Client: My target is a DUF3102 domain-containing protein from Bacillus, possibly just one domain of it.

Target sequence: MNNELVKLSNDINVITTEINAYQRVAGEAIFEIGRRLKYVKETDLVHGEWSKWCESEIGMTRQHVHRFIKVFEELGTTDVTPRLQIGVKALYEIATMPEEQRDKSHTIPSTGETKTVDEMTVRELREVKKALRQANEDKQILG

Starting minibinder: AYEEFARLGARLHERAKQLGPELELQAILVFLKFRDGDDDDPEPERLAAFARKKYEEAGDAEALRLFDEFVAAGRRMIEEKARRQ

Here is the predicted structure of the unmutated complex.
Amino acid sequence: MNNELVKLSNDINVITTEINAYQRVAGEAIFEIGRRLKYVKETDLVHGEWSKWCESEIGMTRQHVHRFIKVFEELGTTDVTPRLQIGVKALYEIATMPEEQRDKSHTIPSTGETKTVDEMTVRELREVKKALRQANEDKQILG
Amino acid sequence: AYEEFARLGARLHERAKQLGPELELQAILVFLKFRDGDDDDPEPERLAAFARKKYEEAGDAEALRLFDEFVAAGRRMIEEKARRQ
């Protein structure tokens, strides 16, 4: 086991299971990375060298780090199990929706389909978010 | 190409767990960045170069070979996505 490299199976069912397990690990890591990044930032463990530390020691830009922290802050205190297969970009789009809209189904303007946010692609999320902003602006105009 | 990329990512991650948390983190970050990457986005390659230095410093020749195979698969995946427009 640890004394030799694990030989990959030629069985597609075994390989599929291994891939899916790693995707779950990667999904959990998004939230744990965000939690740790937030901690380092808020406690100033790097003594005011936050941006330098992110880029030089972790390899992440400020924007990249911001997405992880935002995802953790907005979604990490909920049951994240259904979101472990969702990519960071899509999670960020969900995290930057108004909180009251995250648990609703929405109609995708371009297709007419109604989906929950967890079922949407990044493109679909951006379409819905744009529609929500437009609807709010139309409401303000009436006032 | 995604399946090959994910399979190599899983294999790299298991090796990296034996080498320490820094290499484990870098394997995960590179996986996430390439999975979300576009053909005109320089960030996957920048992160891969950063991570590669960490794998070189670890001195494990097999982990470094696996890392290079993993990044090559990620490049093919991004190129394939770009061809689909």
């Amino acid at each position: 086991m640890n004394n030799e490299l694990v030989k990959l199976s030629n069985d597609i069912n075994v390989i599929t299971t291994e891939i899916n397990a790693y995707q779950r690990v990667a999904g959990e890591a998004i939230f744990e990375i965000g939690r740790r990044l937030k901690y380092v930032k808020e406690t100033d463990l790097v003594h005011g060298e936050w941006s330098k530390w992110c880029e030089s020691e972790i390899g992440m830009t400020r924007q990249h780090v911001h997405r992880f922290i935002k995802v953790f802050e907005e979604l990490g205190t909920t049951d994240v199990t259904p979101r472990l297969q969702i990519g960071v970009k899509a999670l960020y789009e969900i995290a930057t929706m108004p909180e009251e809209q995250r648990d609703k189904s929405h109609t995708i303007p371009s297709t007419g389909e109604t989906k929950t946010v967890d079922e949407m692609t990044v493109r679909e999320l951006r379409e819905v978010k744009k529609a929500l902003r437009q609807a709010n602006e139309d409401k303000q105009i009436l006032g | 190409a995604y399946e090959e990329f994910a399979r190599l990512g899983a294999r790299l991650h298991e090796r990296a767990k034996q080498l320490g948390p820094e290499l484990e983190l870098q394997a995960i970050l590179v996986f996430l960045k390439f999975r979300d990457g576009d053909d005109d986005d320089p960030e996957p390659e920048r992160l891969a170069a950063f991570a590669r230095k960490k794998y070189e410093e670890a001195g494990d020749a097999e982990a470094l070979r696996l890392f290079d195979e993993f990044v090559a698969a990620g490049r093919r995946m991004i190129e394939e996505k770009a061809r689909r427009q």

Where does the binder sit?

Consultant: On a mostly helical surface running from the target's I15 and I19 past Y22 to I30 and I33, and including the region from S56 to F68 and the stretch from Q85 to K89. The structures and binding outcomes I describe are computed, not measured.

Client: The first variant is A10Q. The binder's A10, in helix 1, rests against target Y22.

Consultant: It ranks lower than the starting design, which remains the baseline. Glutamine still touches Y22, but a longer, polar side chain probably fits less well beside the ring.

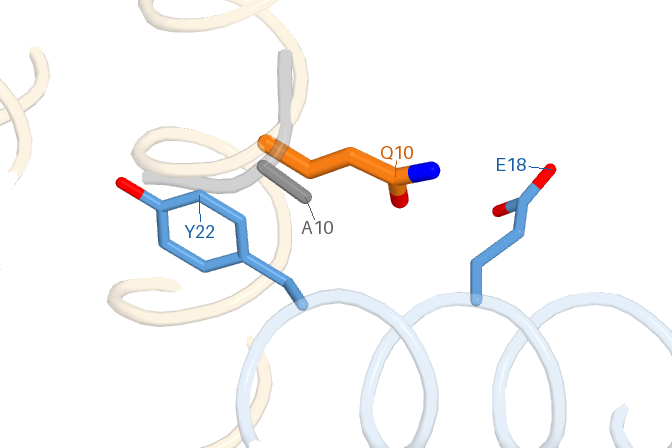
A10Q near target E18 and Y22, with the old side chain gray, the new one orange and target residues blue. The close-ups each come from a single predicted structure, whose polar contacts are dashed; the discussion ignores those that don't recur across predictions.

Client: What about R35K in helix 2? The arginine only grazes target I30, I86 and G87.

Consultant: This ranks higher and becomes the baseline. Lysine hydrogen-bonds to the backbone of target Q85, and the binder's D38 and D41 gain salt bridges to target K89. The slimmer tip may reach that backbone more easily.

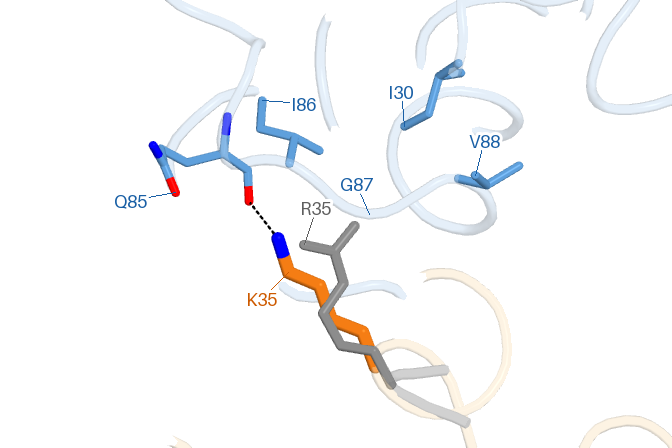
R35K with target I30 and Q85 through V88.

Client: Next is A27S+L32K+R46I. In helix 2, A27 brushes target Y22, and L32 lies against target A26, I30 and F68. R46, in helix 3, hydrogen-bonds to the target's G59 backbone.

Consultant: The variant ranks far lower, with no reliable placement on the target. A charge in L32's hydrophobic surroundings is a plausible cause, but the mutations can't be judged separately.

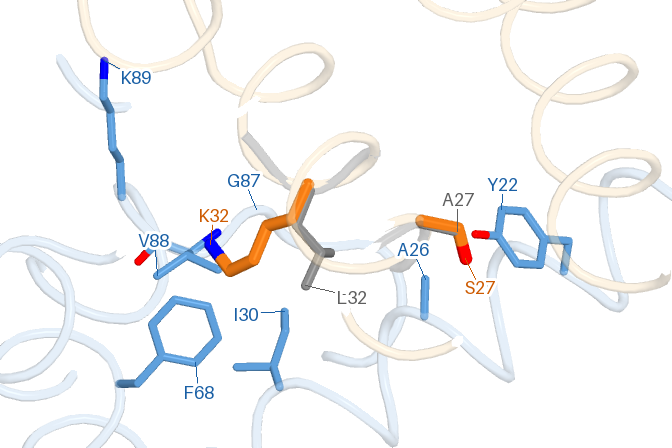
L32K and A27S overlaid on the earlier pose, with target Y22, A26, I30 and F68.

Client: And H13F+L25E+L29W? H13 in helix 1 meets target Y22, while L25 and L29 in helix 2 meet target I33 and M60, respectively.

Consultant: Expect a much weaker binder, with no trustworthy pose. Glutamate may suit the nonpolar I33 poorly, or the larger rings may crowd the interface.

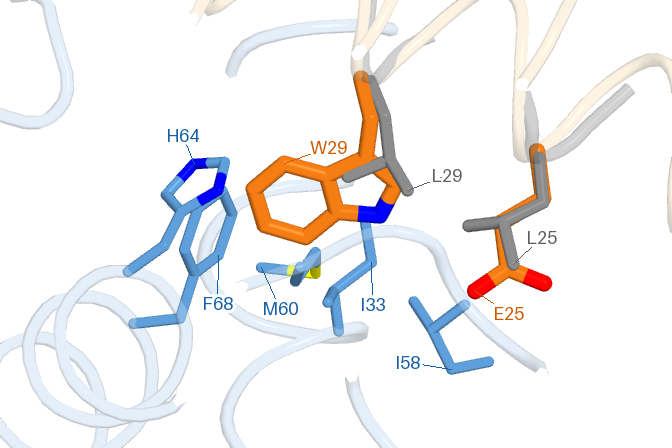
L29W and L25E overlaid on the earlier pose, with target I33, I58, M60 and F68.

Client: How does E3I fare? That helix 1 glutamate has only a glancing contact with target I19.

Consultant: It ranks about the same, so the baseline stays. Isoleucine is just as marginal against I19, which may explain why hydrophobicity adds nothing here. Elsewhere, binder D36 picks up contact with target V88.

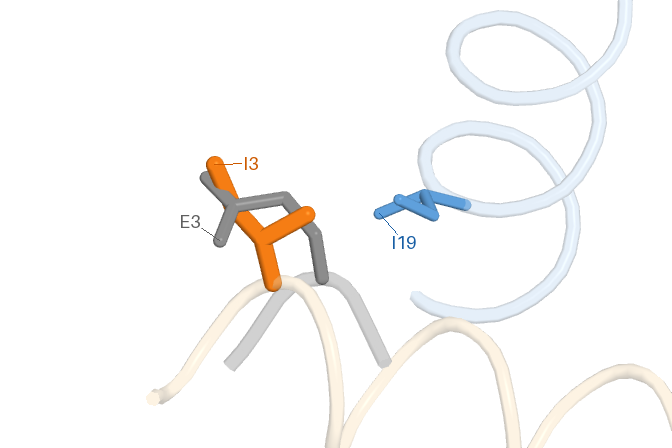
E3I beside target I19.

Client: Take F31L, in helix 2. The phenylalanine presses against target Y22 and A26.

Consultant: The ranking falls sharply, and the binding arrangement becomes uncertain. Leucine is hydrophobic too, so the ring's size and flat face probably matter.

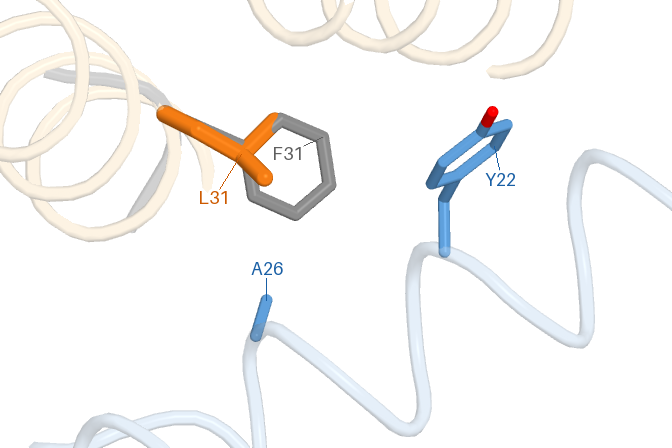
F31L with target Y22 and A26.

Client: What happens with K35A, at the lysine that bonds to the target's Q85 backbone?

Consultant: It is expected to bind far more weakly, and no dependable complex emerges. Alanine's side chain can't make that bond, a likely reason for the drop.

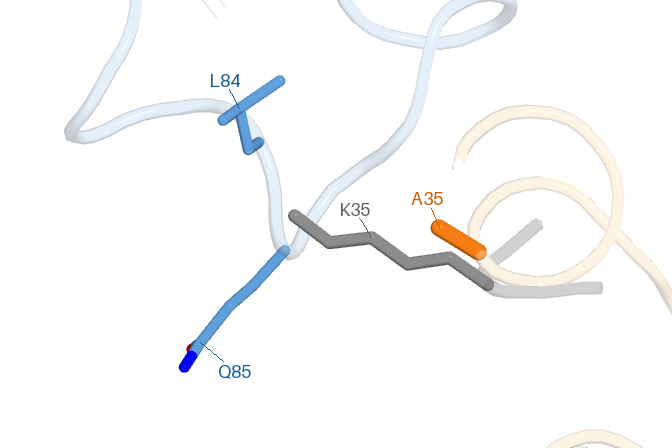
K35A near target L84 and Q85.

Client: Now A10M+L32E+R46Q. The original residues contact, in turn, target Y22, the A26, I30 and F68 patch, and the G59 backbone.

Consultant: This ranks well below the baseline, without a credible pose. Burying a charge at binder position 32 is again a suspect, though positions 10 and 46 change too.

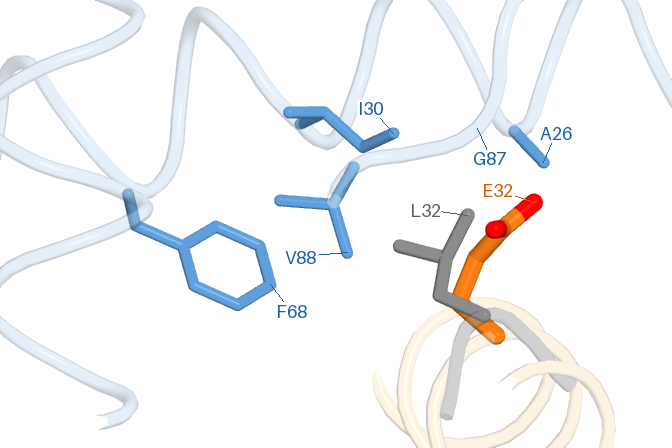
L32E with target A26, I30, F68 and V88.

Client: And K35T, putting threonine in place of the lysine bonded to target Q85?

Consultant: It ranks lower. Threonine touches Q85 without the hydrogen bond, probably because it is too short. Binder Y2 and D36 gain contacts with target Q85 and V88. However, binder Q26 loses its bond to the target's I58 backbone, and binder L32 and F50 lose contact with target A26 and E57.

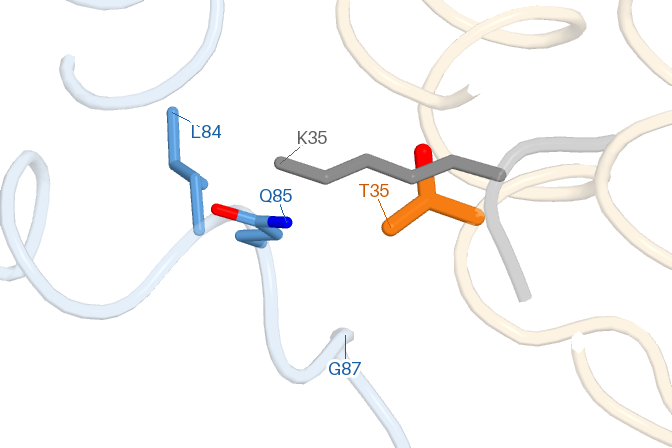
K35T with target L84, Q85 and G87.

Client: What of G9K? This helix 1 glycine lightly touches target Y22.

Consultant: A much weaker binder is expected, and its position on the target is unresolved. Glycine may leave room for Y22 that a long side chain would take away.

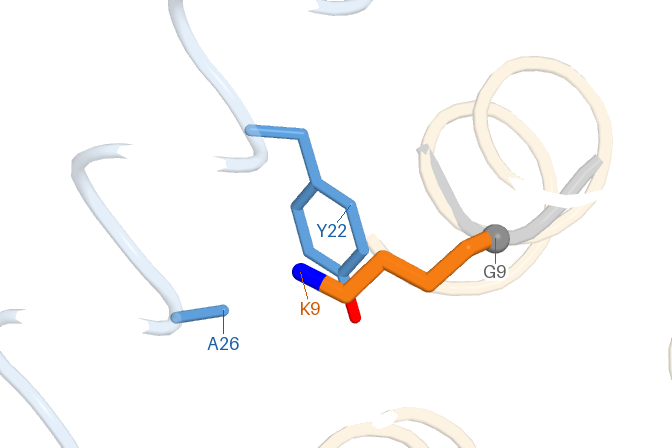
G9K overlaid on the earlier pose, with target Y22 and A26.

Client: How about F31V, at the ring that lies against target Y22 and A26?

Consultant: It ranks far lower, with no convincing fit. Like leucine, valine probably can't cover the surface that phenylalanine does.

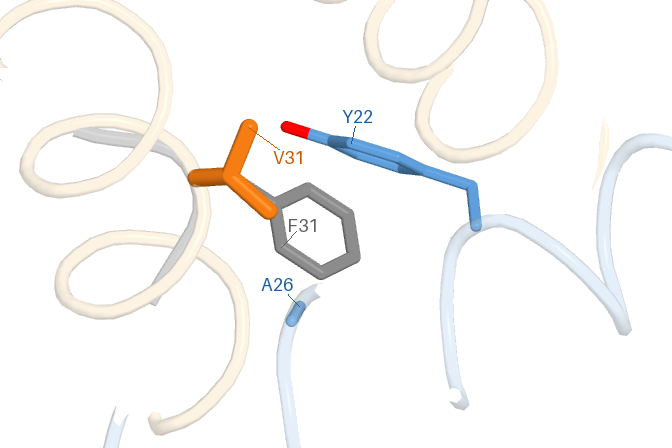
F31V overlaid on the earlier pose, with target Y22 and A26.

Client: Consider K35E+D36E+D38E. K35 bonds to target Q85. D36, in helix 2, touches target G87 and K89 and hydrogen-bonds to the backbone of V88 and K89. D38, in a loop, pairs with target K89.

Consultant: That lands far down the ranking, with no well-defined complex. Glutamate can't donate lysine's hydrogen bond, and lengthening the aspartates may upset their geometry. Any of these could be responsible.

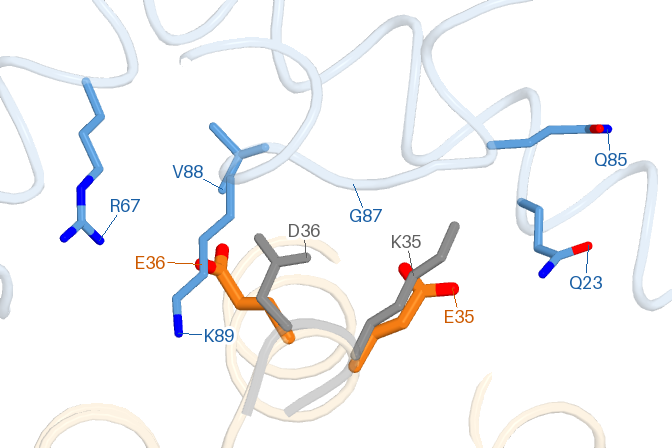
D36E and K35E with target Q85, G87, V88 and K89.

Client: Then A6V in helix 1, where the alanine sits against target I19?

Consultant: It is expected to be a stronger binder and is carried forward. Valine keeps I19 and also reaches target Y22, apparently filling space between them.

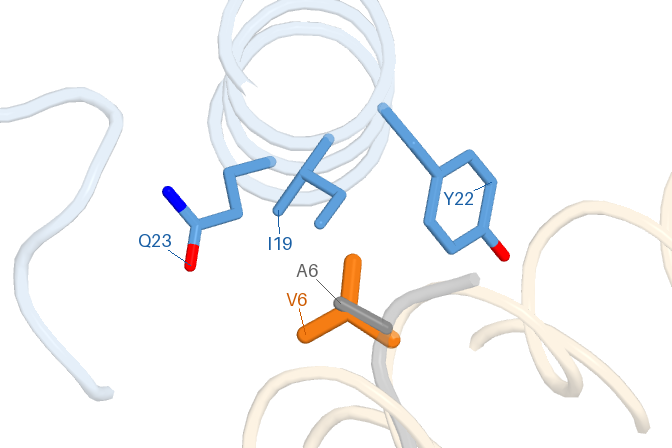
A6V with target I19, Y22 and Q23.

Client: Next door is R7L. In this baseline, the arginine lies along target L8 and I19.

Consultant: The variant ranks higher and takes over as baseline. Leucine touches the same residues, so the contacts alone don't explain the gain. An uncharged side chain may simply suit these nonpolar neighbors better.

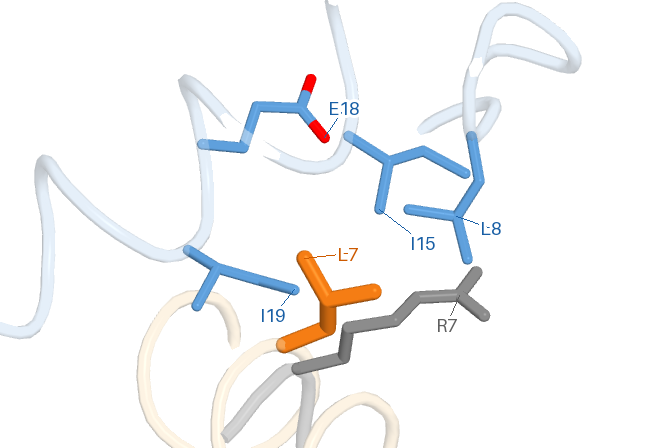
R7L with target L8, I15, E18 and I19.

Client: And A1S+E57K+E69S? These sit at the binder's N-terminus, in helix 3 and in helix 4, and none has a steady target contact.

Consultant: Together they rank higher and are kept. Binder S1 and S69 just brush target L8 and L5, while K57 still has no steady partner. Binder E3 and L7 gain target I15, L7 loses I19, and binder L8 meets target V6. Helix 1 may settle differently, but no single mutation can be credited.

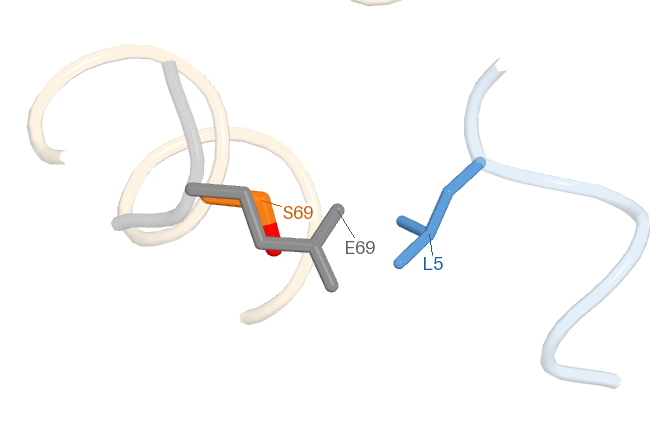
E69S near target L5.

Client: What does I28G do? This helix 2 isoleucine contacts target A29.

Consultant: It ranks much lower, and the binder has no secure placement. Glycine removes the nonpolar side chain and may also loosen the helix.

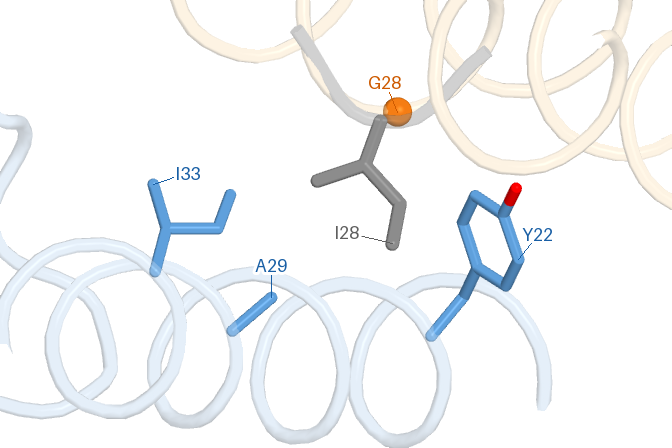
I28G overlaid on the earlier pose, with target Y22, A29 and I33.

Client: Which design is best overall?

Consultant: The one carrying A1S+A6V+R7L+R35K+E57K+E69S. It ranks far above the start, with a confidently predicted interface.

Final sequence: SYEEFVLLGARLHERAKQLGPELELQAILVFLKFKDGDDDDPEPERLAAFARKKYEKAGDAEALRLFDSFVAAGRRMIEEKARRQ

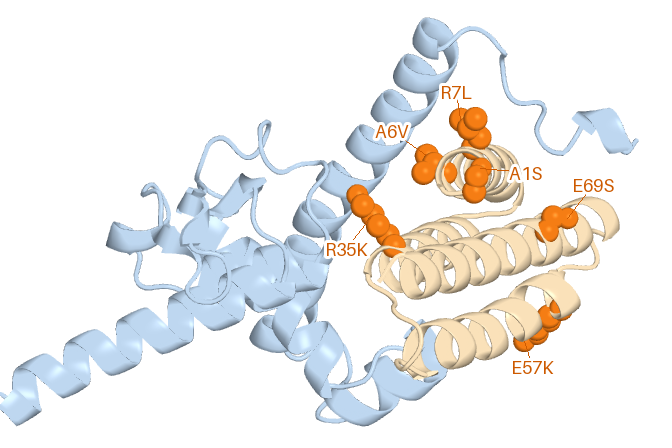
The final complex, with the target pale blue, the binder pale orange and side chains that differ from the start as orange spheres.

Client: So what does this target want from a binder?

Consultant: The predictions favor a hydrophobic face on helix 2, with an aromatic F31 against target Y22 and A26, and I28 against target A29. Binder L25, L29 and L32 extend that face over target I33, M60, I30 and F68, though they change only in combinations. On helix 1, the predictions favor V6 and L7 toward the target's nonpolar L8, I15 and I19, and small residues at 9 and 10 beside target Y22.

Polar contacts go to the target's backbone: binder K35 to Q85, D36 to V88 and K89, Q26 to I58, and R46 to G59. Of these, only position 35 is varied alone, and lysine ranks best there.

The predictions argue against shrinking binder positions 28, 31 or 35, putting long polar side chains at 9 or 10, and, less certainly, placing charges in the hydrophobic face. Binder E22 and K33 remain near like charges on target E57 and R67, and whether changing them would help is untested.